The starting design is an antibody Fv that lies across an acidic, partly hydrophobic face of its target, a DUF1292 domain-containing protein from Bacillales. Nothing here is measured in a lab: the structures are predicted, and each effect is judged by computation.

Target sequence: MKKRIKVTIADFTHLTENLNNPEELALYEAANGNTYDAEIEHDGYAIVDVTDEDYIELAPGEYQLMIEEWTNAGQIGERTLQTMSDPADDKALLYRTVDKEGTEIQAPQSLPKQVVELVANTWFGKKAKKIEE

Starting design: VH: DVQLQESGPSLVKPSQTLSLTCSVTGDSIRLKSASWIRKFPGNRLEYMGYVNPRGDPSYNPSLKSRISITRDTSKNQYYLDLNSVTTEDTATYYCANNRLEYWGQGTLVTVSA VL: DIVLTQSPATLSVTPGNSVSLSCRASQSVSTQLHWYQQKSHESPRLLIKYASTLMSGIPSRFSGSGSGTDFTLSINSVETEDFGMYFCQQTSSENYTFGGGTKLEIK

The two are predicted to dock like this:
Amino acid sequence: MKKRIKVTIADFTHLTENLNNPEELALYEAANGNTYDAEIEHDGYAIVDVTDEDYIELAPGEYQLMIEEWTNAGQIGERTLQTMSDPADDKALLYRTVDKEGTEIQAPQSLPKQVVELVANTWFGKKAKKIEE
Amino acid sequence: DVQLQESGPSLVKPSQTLSLTCSVTGDSIRLKSASWIRKFPGNRLEYMGYVNPRGDPSYNPSLKSRISITRDTSKNQYYLDLNSVTTEDTATYYCANNRLEYWGQGTLVTVSA
Amino acid sequence: DIVLTQSPATLSVTPGNSVSLSCRASQSVSTQLHWYQQKSHESPRLLIKYASTLMSGIPSRFSGSGSGTDFTLSINSVETEDFGMYFCQQTSSENYTFGGGTKLEIK
Repeated sequence: MKKRIKVTIADFTHLTENLNNPEELALYEAANGNTYDAEIEHDGYAIVDVTDEDYIELAPGEYQLMIEEWTNAGQIGERTLQTMSDPADDKALLYRTVDKEGTEIQAPQSLPKQVVELVANTWFGKKAKKIEE
Repeated sequence: DVQLQESGPSLVKPSQTLSLTCSVTGDSIRLKSASWIRKFPGNRLEYMGYVNPRGDPSYNPSLKSRISITRDTSKNQYYLDLNSVTTEDTATYYCANNRLEYWGQGTLVTVSA
Repeated sequence: DIVLTQSPATLSVTPGNSVSLSCRASQSVSTQLHWYQQKSHESPRLLIKYASTLMSGIPSRFSGSGSGTDFTLSINSVETEDFGMYFCQQTSSENYTFGGGTKLEIK
């Protein structure tokens, strides 16, 4: 299954030392900061189509997994806390609450990951699950 | 245009090491990975393993004691070594990119006394 | 290992008719199931990835469906160039496996 990722290359030294071709380096530079569907190998390398003709392979630490569907992060009574990756901020989560029918009680908000964990632990009690990164 | 081509001996004796080369043209292998696959007589395909962009291999557990997948980025080549072969290793051997979208033409290796 | 069982082993068809090839997995592979065609003396060619995504350059008469354990490759109005072997392959487990293949031959 392809997984949604955001390219998060912080240090290009490894790439510049191993690439002889400026056009190939430009593919990594153009991809950085953007989101893609990626094939993740067992060793953690991600394979990403940058154009119709070119792909790149990203080492662990050069990308982050996006949670692209609402995931249950806690429940108290008939209300369920749900989270999803924020495509606009890789240090944040979209957060919402739903009723027992799955209807939004509160519109999605973008909050820092640590704040979402605190909200889940404080408002939904001990049954809230930790947010996975 | 990326192309892969396998080369090596077509006949290997039992107990010897089978050594194959995959030559890549049209792209650098420095930050790419590749896989080896074989097809036995009777049309059974087996994934053998791959080597990642840092040169670290991952192997099919059934072959792990006998297989080595390596590369030489200065020659733009991948290598397969399979030790202690038997007649059961007779197959057509392919190299491919990790997603198995680009395959070499394959090379038949017969293991026979 | 995940075992992929393809059926039938051989499928005889008159050109112009439609066929369906089955691949069943021993456990769920979600949509991590891919289809290959291999003609005599050629390398395998990827037709469909992730159960239903048709690769560029593959004729639209090919289609794939399924998820979990049951998968189907369909060929609508078989052409003479379609005869050969068809394999399914899973990438759900770290040890990739292939099905035993279906031979599509002229009736």

Numbering runs sequentially along each chain. Binder residues are marked heavy or light, and unmarked residues belong to the target.

In CDR-H1, heavy Leu31 rests against Leu19 and Tyr28, heavy Lys32 pairs with Glu24 on a helix, and heavy Ser33 hydrogen-bonds to Glu57. CDR-H2 gathers around Asp43 and Tyr45. CDR-H3 covers the strands bearing Ile47 and Tyr55, where heavy Arg99 forms salt bridges with Glu39 and Asp49. The light chain reaches the target's N-terminus, Glu39, Glu41 and His42.

Design 1 makes the swaps heavy K32Y + Y50K + N98V + R99K, and predicted affinity increases greatly. Heavy Tyr32 replaces the salt bridge to Glu24 with a hydrogen bond, lies against Glu24 and Tyr55, and bonds to the Tyr55 backbone. In CDR-H2, heavy Lys50 forms salt bridges with Glu41 and Asp43, where tyrosine offered a hydrogen bond to Asp43.

Heavy Val98 gives up the asparagine's bond to Glu41 and nestles against Ile47 and Tyr55. Heavy Lys99 keeps Asp49 but releases Glu39, which light Gln32 picks up. Positive charge beside acids and a nonpolar group over a hydrophobic patch both make sense, though no single swap can take the credit. This becomes the best design so far.

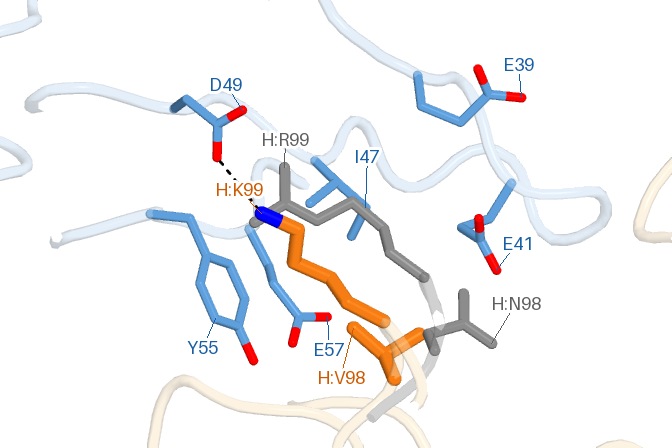
Heavy R99K and N98V near Glu39, Glu41, Ile47, Asp49 and Tyr55, with old side chains gray, new ones orange and target residues blue. Each close-up shows one of several predicted models, with close polar atoms joined by dashes; some don't hold up in repeat predictions, and the text doesn't count them.

Design 2 tries heavy N97S, which is strongly disfavored by the calculation. In the best design so far, heavy Asn97 of CDR-H3 hydrogen-bonds to Tyr55. Serine is also polar but shorter, so it may fall short of that partner. The model cannot place this variant reliably, which leaves the explanation an inference. The asparagine stays.

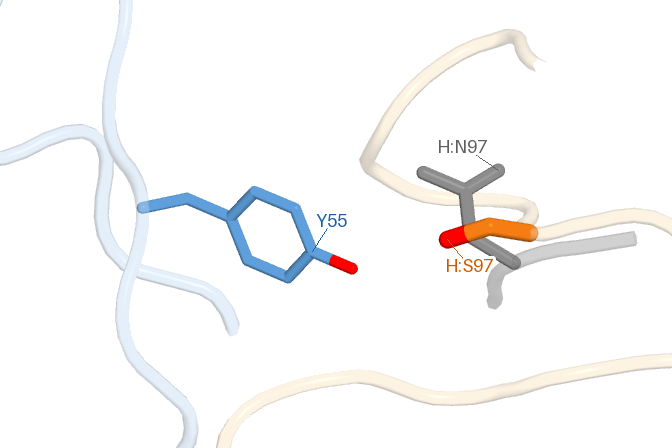
Heavy N97S beside Tyr55, overlaid on the earlier design's pose.

Design 3 combines heavy D27S + S33P + N52E with light S93G and is a much poorer predicted binder. No dependable pose emerges, so we can only ask what is given up. Heavy Asp27 bonds to Asn21, and light Ser93 merely grazes His42. Heavy Ser33 holds Glu57 through both backbone and side chain, whereas proline has neither an amide hydrogen nor a hydroxyl. Glutamate at heavy 52 would put a negative charge beside Asp43, the asparagine's partner. Either of these last two swaps could be costly, and the set is dropped.

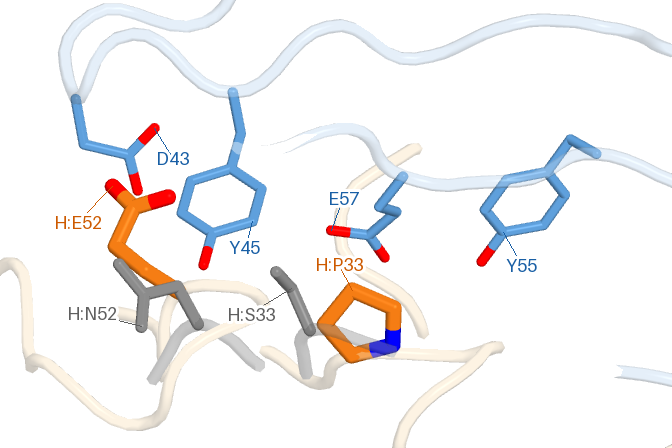
Heavy N52E and S33P among Asp43, Tyr45, Tyr55 and Glu57, overlaid on the earlier design's pose.

With heavy R30D + S33A and light Q32D + Y96K in design 4, the modelled interaction gets weaker. Heavy Arg30 had bonded to the His14 backbone and leaned on Asn18, while the aspartate only skims Asn20, Asn21 and Glu24. Heavy Ala33 loses the hydrogen bonds to Glu57, and light Asp32 keeps the Met1 backbone but loses Glu39. Light Lys96 turns a hydrogen bond with Glu41 into a salt bridge, yet the pose shifts and heavy Leu31 leaves Leu15 and Tyr28. Adding acids against an acidic surface plausibly contributes to the loss. Nothing is carried forward.

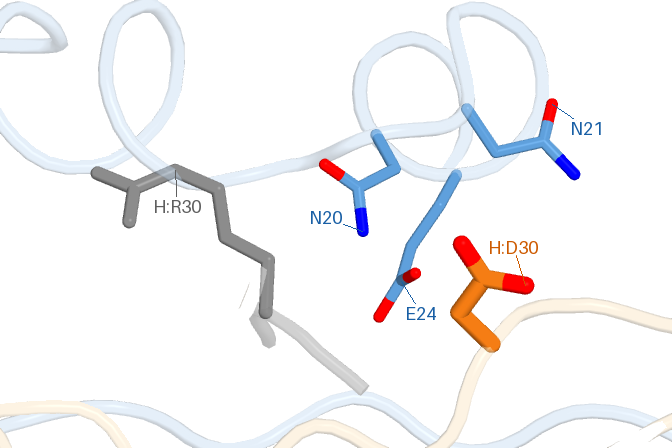
Heavy R30D near Asn20, Asn21 and Glu24, with the old binder overlaid on the new pose.

Design 5 brings heavy Y32K + K50Y + P53R and light Q32N, and predicted affinity decreases sharply. The first two swaps restore starting residues, removing the ring against Tyr55 and the charge between Glu41 and Asp43. A long arginine replaces the compact heavy Pro53 against Tyr45 and Glu57, and light Gln32 is shortened where it reaches Met1 and Glu39. With no trustworthy structure for the variant, these costs cannot be separated. The best design so far is still design 1.

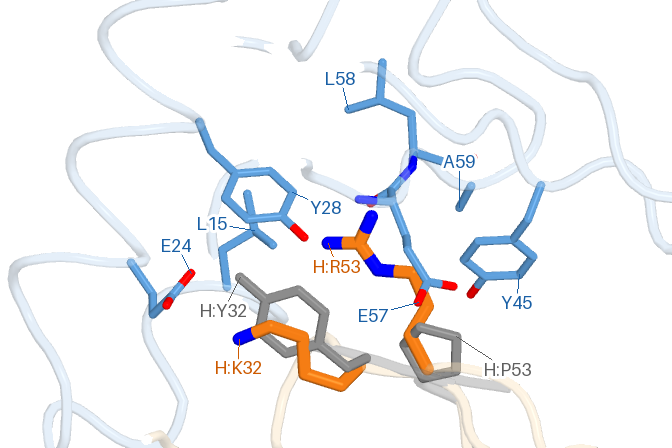
Heavy P53R and Y32K with Glu24, Tyr28, Tyr45 and Glu57, overlaid on the earlier design's pose.

Design 6 changes one residue, light Y50R, and is a better predicted binder. The tyrosine in CDR-L2 lay against Lys2 and hydrogen-bonded to Glu39. Arginine keeps the Lys2 contact and forms a salt bridge with Glu39, an acid left without that kind of partner since design 1. The pairing apparently outweighs both the like charge of Lys2 nearby and the loss of light Gln32's bond to Glu39. This is now the best design so far.

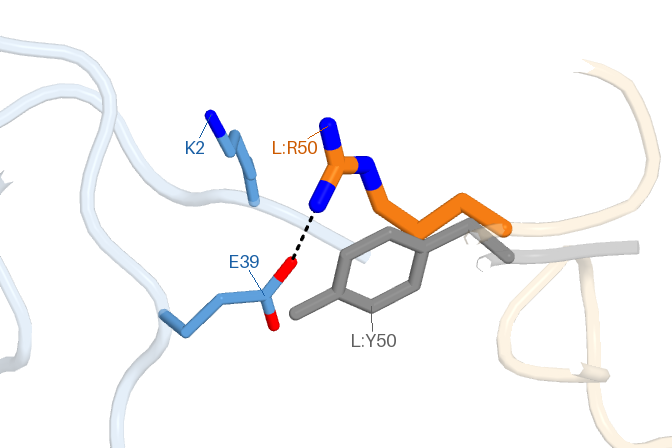
Light Y50R beside Lys2 and Glu39.

In design 7, heavy K50Y + P53I + R54K together with light S30G make the modelled interaction much weaker, and no convincing pose is found. As in design 5, the salt bridges from heavy Lys50 are removed. Heavy Pro53 and heavy Arg54, both in contact with Tyr45, change as well, while light Ser30 has no steady contact to lose. Suspicion therefore falls on CDR-H2 as a group, and design 6 stands.

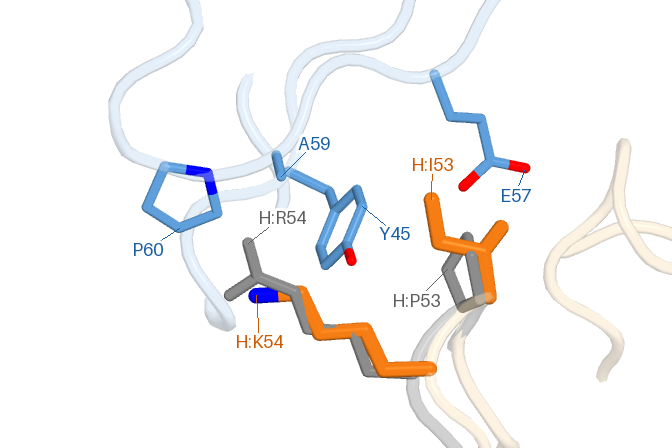
Heavy P53I and R54K near Tyr45, Glu57, Ala59 and Pro60, overlaid on the earlier design's pose.

Design 8 pairs heavy R30G with light Y96K, and predicted affinity increases. Light Lys96 in CDR-L3 again replaces the tyrosine's hydrogen bond to Glu41 with a salt bridge. Glycine at heavy 30 gives up the arginine's bonds to the backbone of His14 and Glu17 and makes no lasting contact itself. Its neighbors gain, however: heavy Asp27 bonds to Asn20 through the backbone, and heavy Ser28 engages Asn18 and Leu19. Glycine may let CDR-H1 settle against this target loop.

Light Y96K also appears in design 4, a reminder that a group's result says little about each member. Both swaps are kept in the new best design so far.

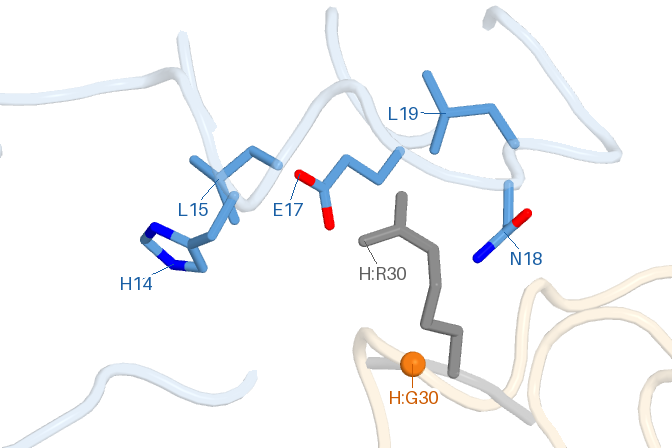
Heavy R30G near His14, Leu15, Glu17, Asn18 and Leu19.

Design 9, heavy S28Q + R54K with light S92T + K96T, is disfavored by the calculation. Heavy Gln28 still meets Leu19 and Asn20 but lacks the serine's hydrogen bonds to Asn18 and Glu24. Heavy Lys54 stays against Tyr45 without bonding to it. Light Thr92 loses a backbone hydrogen bond to His42, and light Thr96 abandons the Glu41 salt bridge. Each swap sheds a polar interaction, so the loss may well be shared. None is kept.

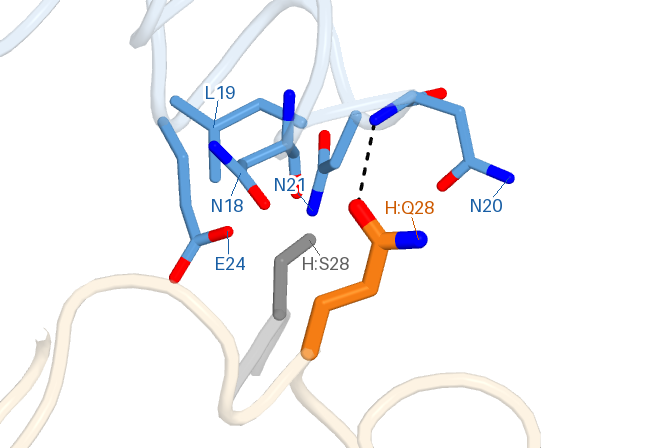
Heavy S28Q among Asn18, Leu19, Asn20, Asn21 and Glu24.

Heavy N52V, alone in design 10, gives a poorer predicted binder. The asparagine hydrogen-bonds to Asp43 and sits against both it and Tyr45, whereas valine keeps only Tyr45. Some CDR-H1 contacts also rearrange. This position seems to need a hydrogen-bond donor for Asp43, which would also fit the result with glutamate in design 3. Heavy Asn52 remains.

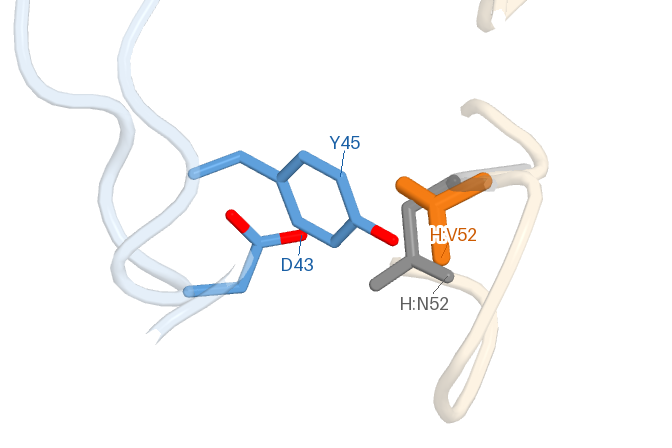
Heavy N52V beside Asp43 and Tyr45.

Design 11 introduces heavy Y32F + S33Y + R54P and light S30T, and predicted affinity decreases steeply. The model offers no credible placement. Phenylalanine keeps the ring of heavy Tyr32 but lacks its hydroxyl, putting the bond to the Tyr55 backbone at risk. Tyrosine at heavy 33 adds bulk beside Glu57, and proline at heavy 54 cannot donate a hydrogen bond to Tyr45. Light Ser30 only brushes Met1, making it a less likely cause. Design 8 remains the best design so far.

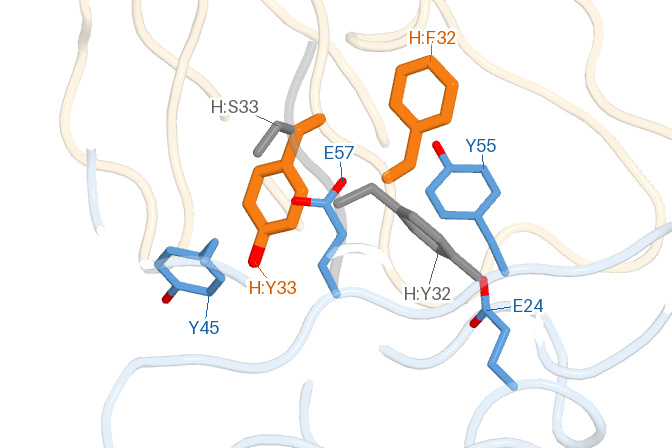
Heavy Y32F and S33Y near Glu24, Tyr45, Tyr55 and Glu57, overlaid on the earlier design's pose.

Design 12 tests heavy S33R by itself, and the modelled interaction gets far weaker. The arginine does form a salt bridge with Glu57, but the serine's backbone and side-chain hydrogen bonds disappear. The binder shifts, and heavy Asp27 and heavy Ser28 lose their bonds to Asn20 and Asn18. Complementary charge is evidently not enough. Together with the proline, alanine and tyrosine variants, this suggests a site that needs both small size and a hydroxyl, and the serine stays.

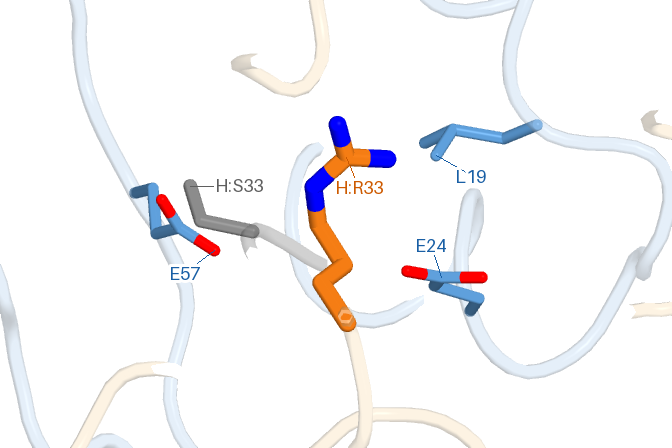
Heavy S33R with Leu19, Glu24 and Glu57, the old binder overlaid on the new pose.

Design 13 carries heavy R54W and is a far poorer predicted binder. Tryptophan still lies against Tyr45 but does not reproduce the arginine's hydrogen bond, and it removes a positive charge facing an acidic protein. CDR-H1 also loses contacts with Asn18, Asn20 and Glu24. The rigid ring may disturb how the binder sits, although the contacts do not fully explain so large a drop. The swap is discarded.

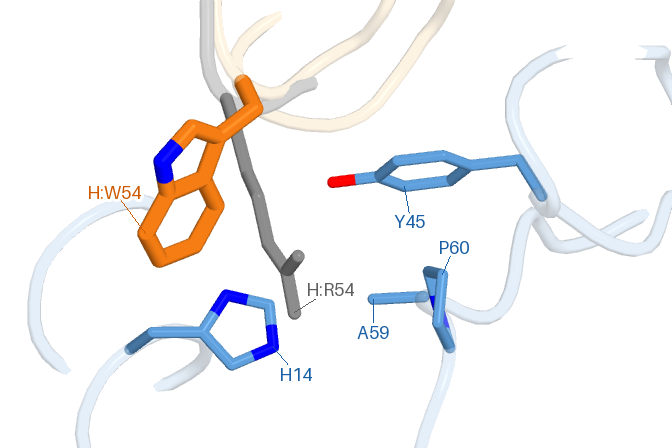
Heavy R54W near His14, Tyr45, Ala59 and Pro60.

With heavy V98I in design 14, predicted affinity is essentially unchanged. Isoleucine touches Glu41, Ile47 and Tyr55 just as valine does, and some hydrogen bonds to Asn18 and Asn20 lapse without evident cost. The site appears to accept either branched hydrophobic residue, with no reward for the extra carbon. Valine is retained.

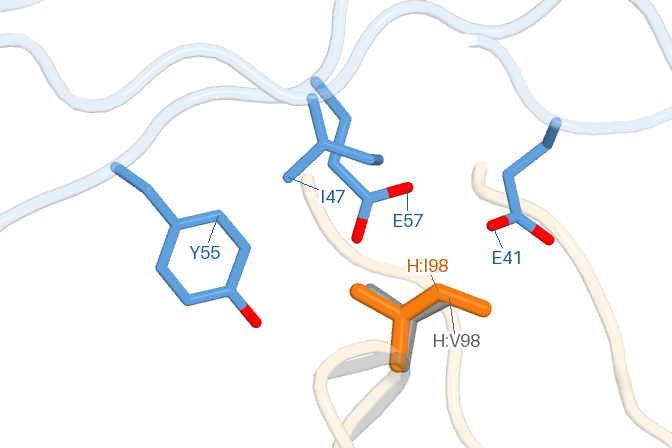
Heavy V98I among Glu41, Ile47, Tyr55 and Glu57.

Design 15 returns to two starting residues with heavy K99R and light R50Y, and it is heavily disfavored by the calculation. In the best design so far, heavy Lys99 lies along Ile47 and Tyr55 and pairs with Asp49, while light Arg50 pairs with Glu39. Losing the latter should hurt, given design 6. Arginine's broader tip may also fit less well at heavy 99, but the pose is too uncertain to tell. Neither reversal is adopted.

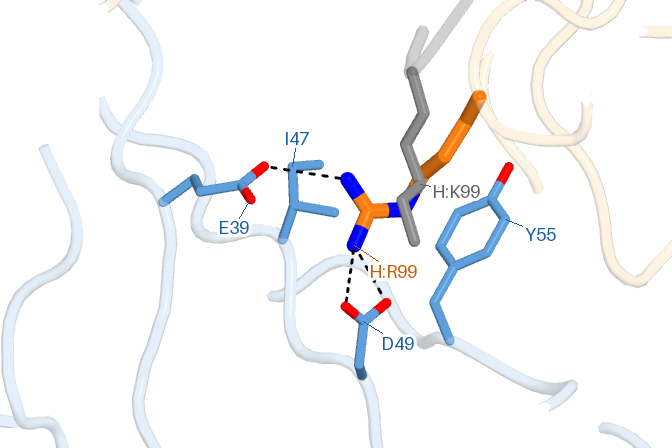
Heavy K99R near Glu39, Ile47, Asp49 and Tyr55.

Design 16 makes the swaps heavy S28V + L31I + S33Y + Y102H, and predicted affinity decreases greatly, with no reliable complex to inspect. Valine lacks the hydroxyl that heavy Ser28 offers around Asn18, Asn20 and Glu24. Isoleucine reshapes heavy Leu31 where it fits against Leu15, Leu19 and Glu24, and a large residue again replaces heavy Ser33. Heavy Tyr102 is only marginally near Glu53, so the CDR-H1 swaps are the likelier causes. All are set aside.

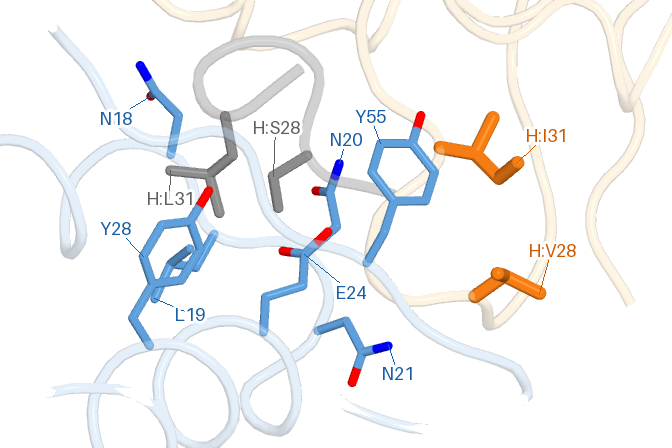
Heavy L31I and S28V near Asn18, Leu19, Asn20, Glu24 and Tyr28, overlaid on the earlier design's pose.

Design 17 uses heavy R54N, and the modelled interaction gets weaker. Asparagine preserves a hydrogen bond to Tyr45 but no longer lies against it, the reverse of tryptophan and lysine. Heavy Ser28 also moves from Asn18 and Leu19 toward Asn20. Arginine probably suits this position because it supplies both the hydrogen bond and the close fit, and it is kept.

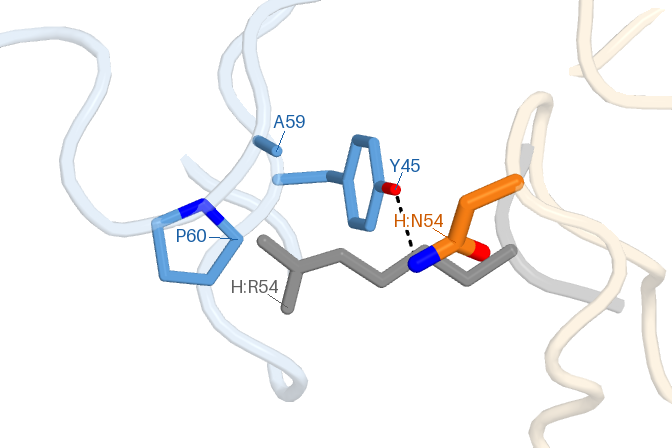
Heavy R54N beside Tyr45, Ala59 and Pro60.

The best overall is design 8, a far better predicted binder than the start, with a confidently modelled interface. It carries heavy R30G + K32Y + Y50K + N98V + R99K and light Y50R + Y96K.

Final design: VH: DVQLQESGPSLVKPSQTLSLTCSVTGDSIGLYSASWIRKFPGNRLEYMGKVNPRGDPSYNPSLKSRISITRDTSKNQYYLDLNSVTTEDTATYYCANVKLEYWGQGTLVTVSA VL: DIVLTQSPATLSVTPGNSVSLSCRASQSVSTQLHWYQQKSHESPRLLIKRASTLMSGIPSRFSGSGSGTDFTLSINSVETEDFGMYFCQQTSSENKTFGGGTKLEIK

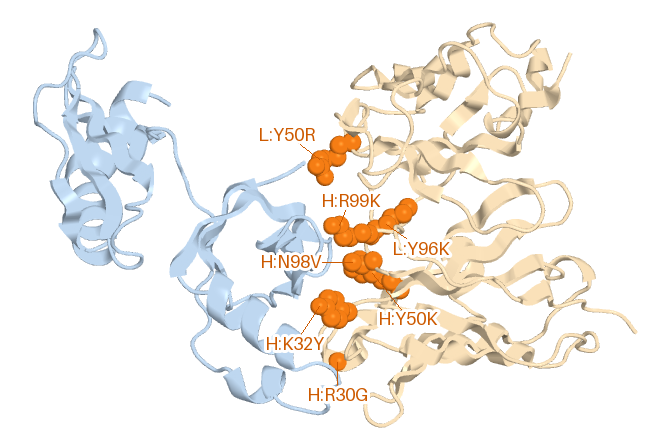
The whole final complex, with the target pale blue, the binder pale orange and side chains that differ from the start as orange spheres.

The predictions favor positive side chains placed directly against the target's acids: heavy Lys50 at Glu41 and Asp43, heavy Lys99 at Asp49, light Arg50 at Glu39 and light Lys96 at Glu41. Of these, only light Arg50 is tested alone. Over Ile47 and Tyr55, they favor valine or isoleucine at heavy 98, with heavy Tyr32 also against Tyr55. Along the target's Asn18 to Glu24 stretch, the preferred CDR-H1 has heavy Ser28, heavy Gly30 and heavy Leu31, though the evidence comes from combined swaps.

The calculations also favor keeping closely fitted hydrogen-bonding residues: heavy Ser33 for Glu57, heavy Asn52 for Asp43, heavy Arg54 for Tyr45 and heavy Asn97 for Tyr55. They argue against bulk at heavy 33 even when it brings a salt bridge, against trading these polar residues for shorter or more hydrophobic ones, and, more tentatively, against adding acids opposite this already acidic face.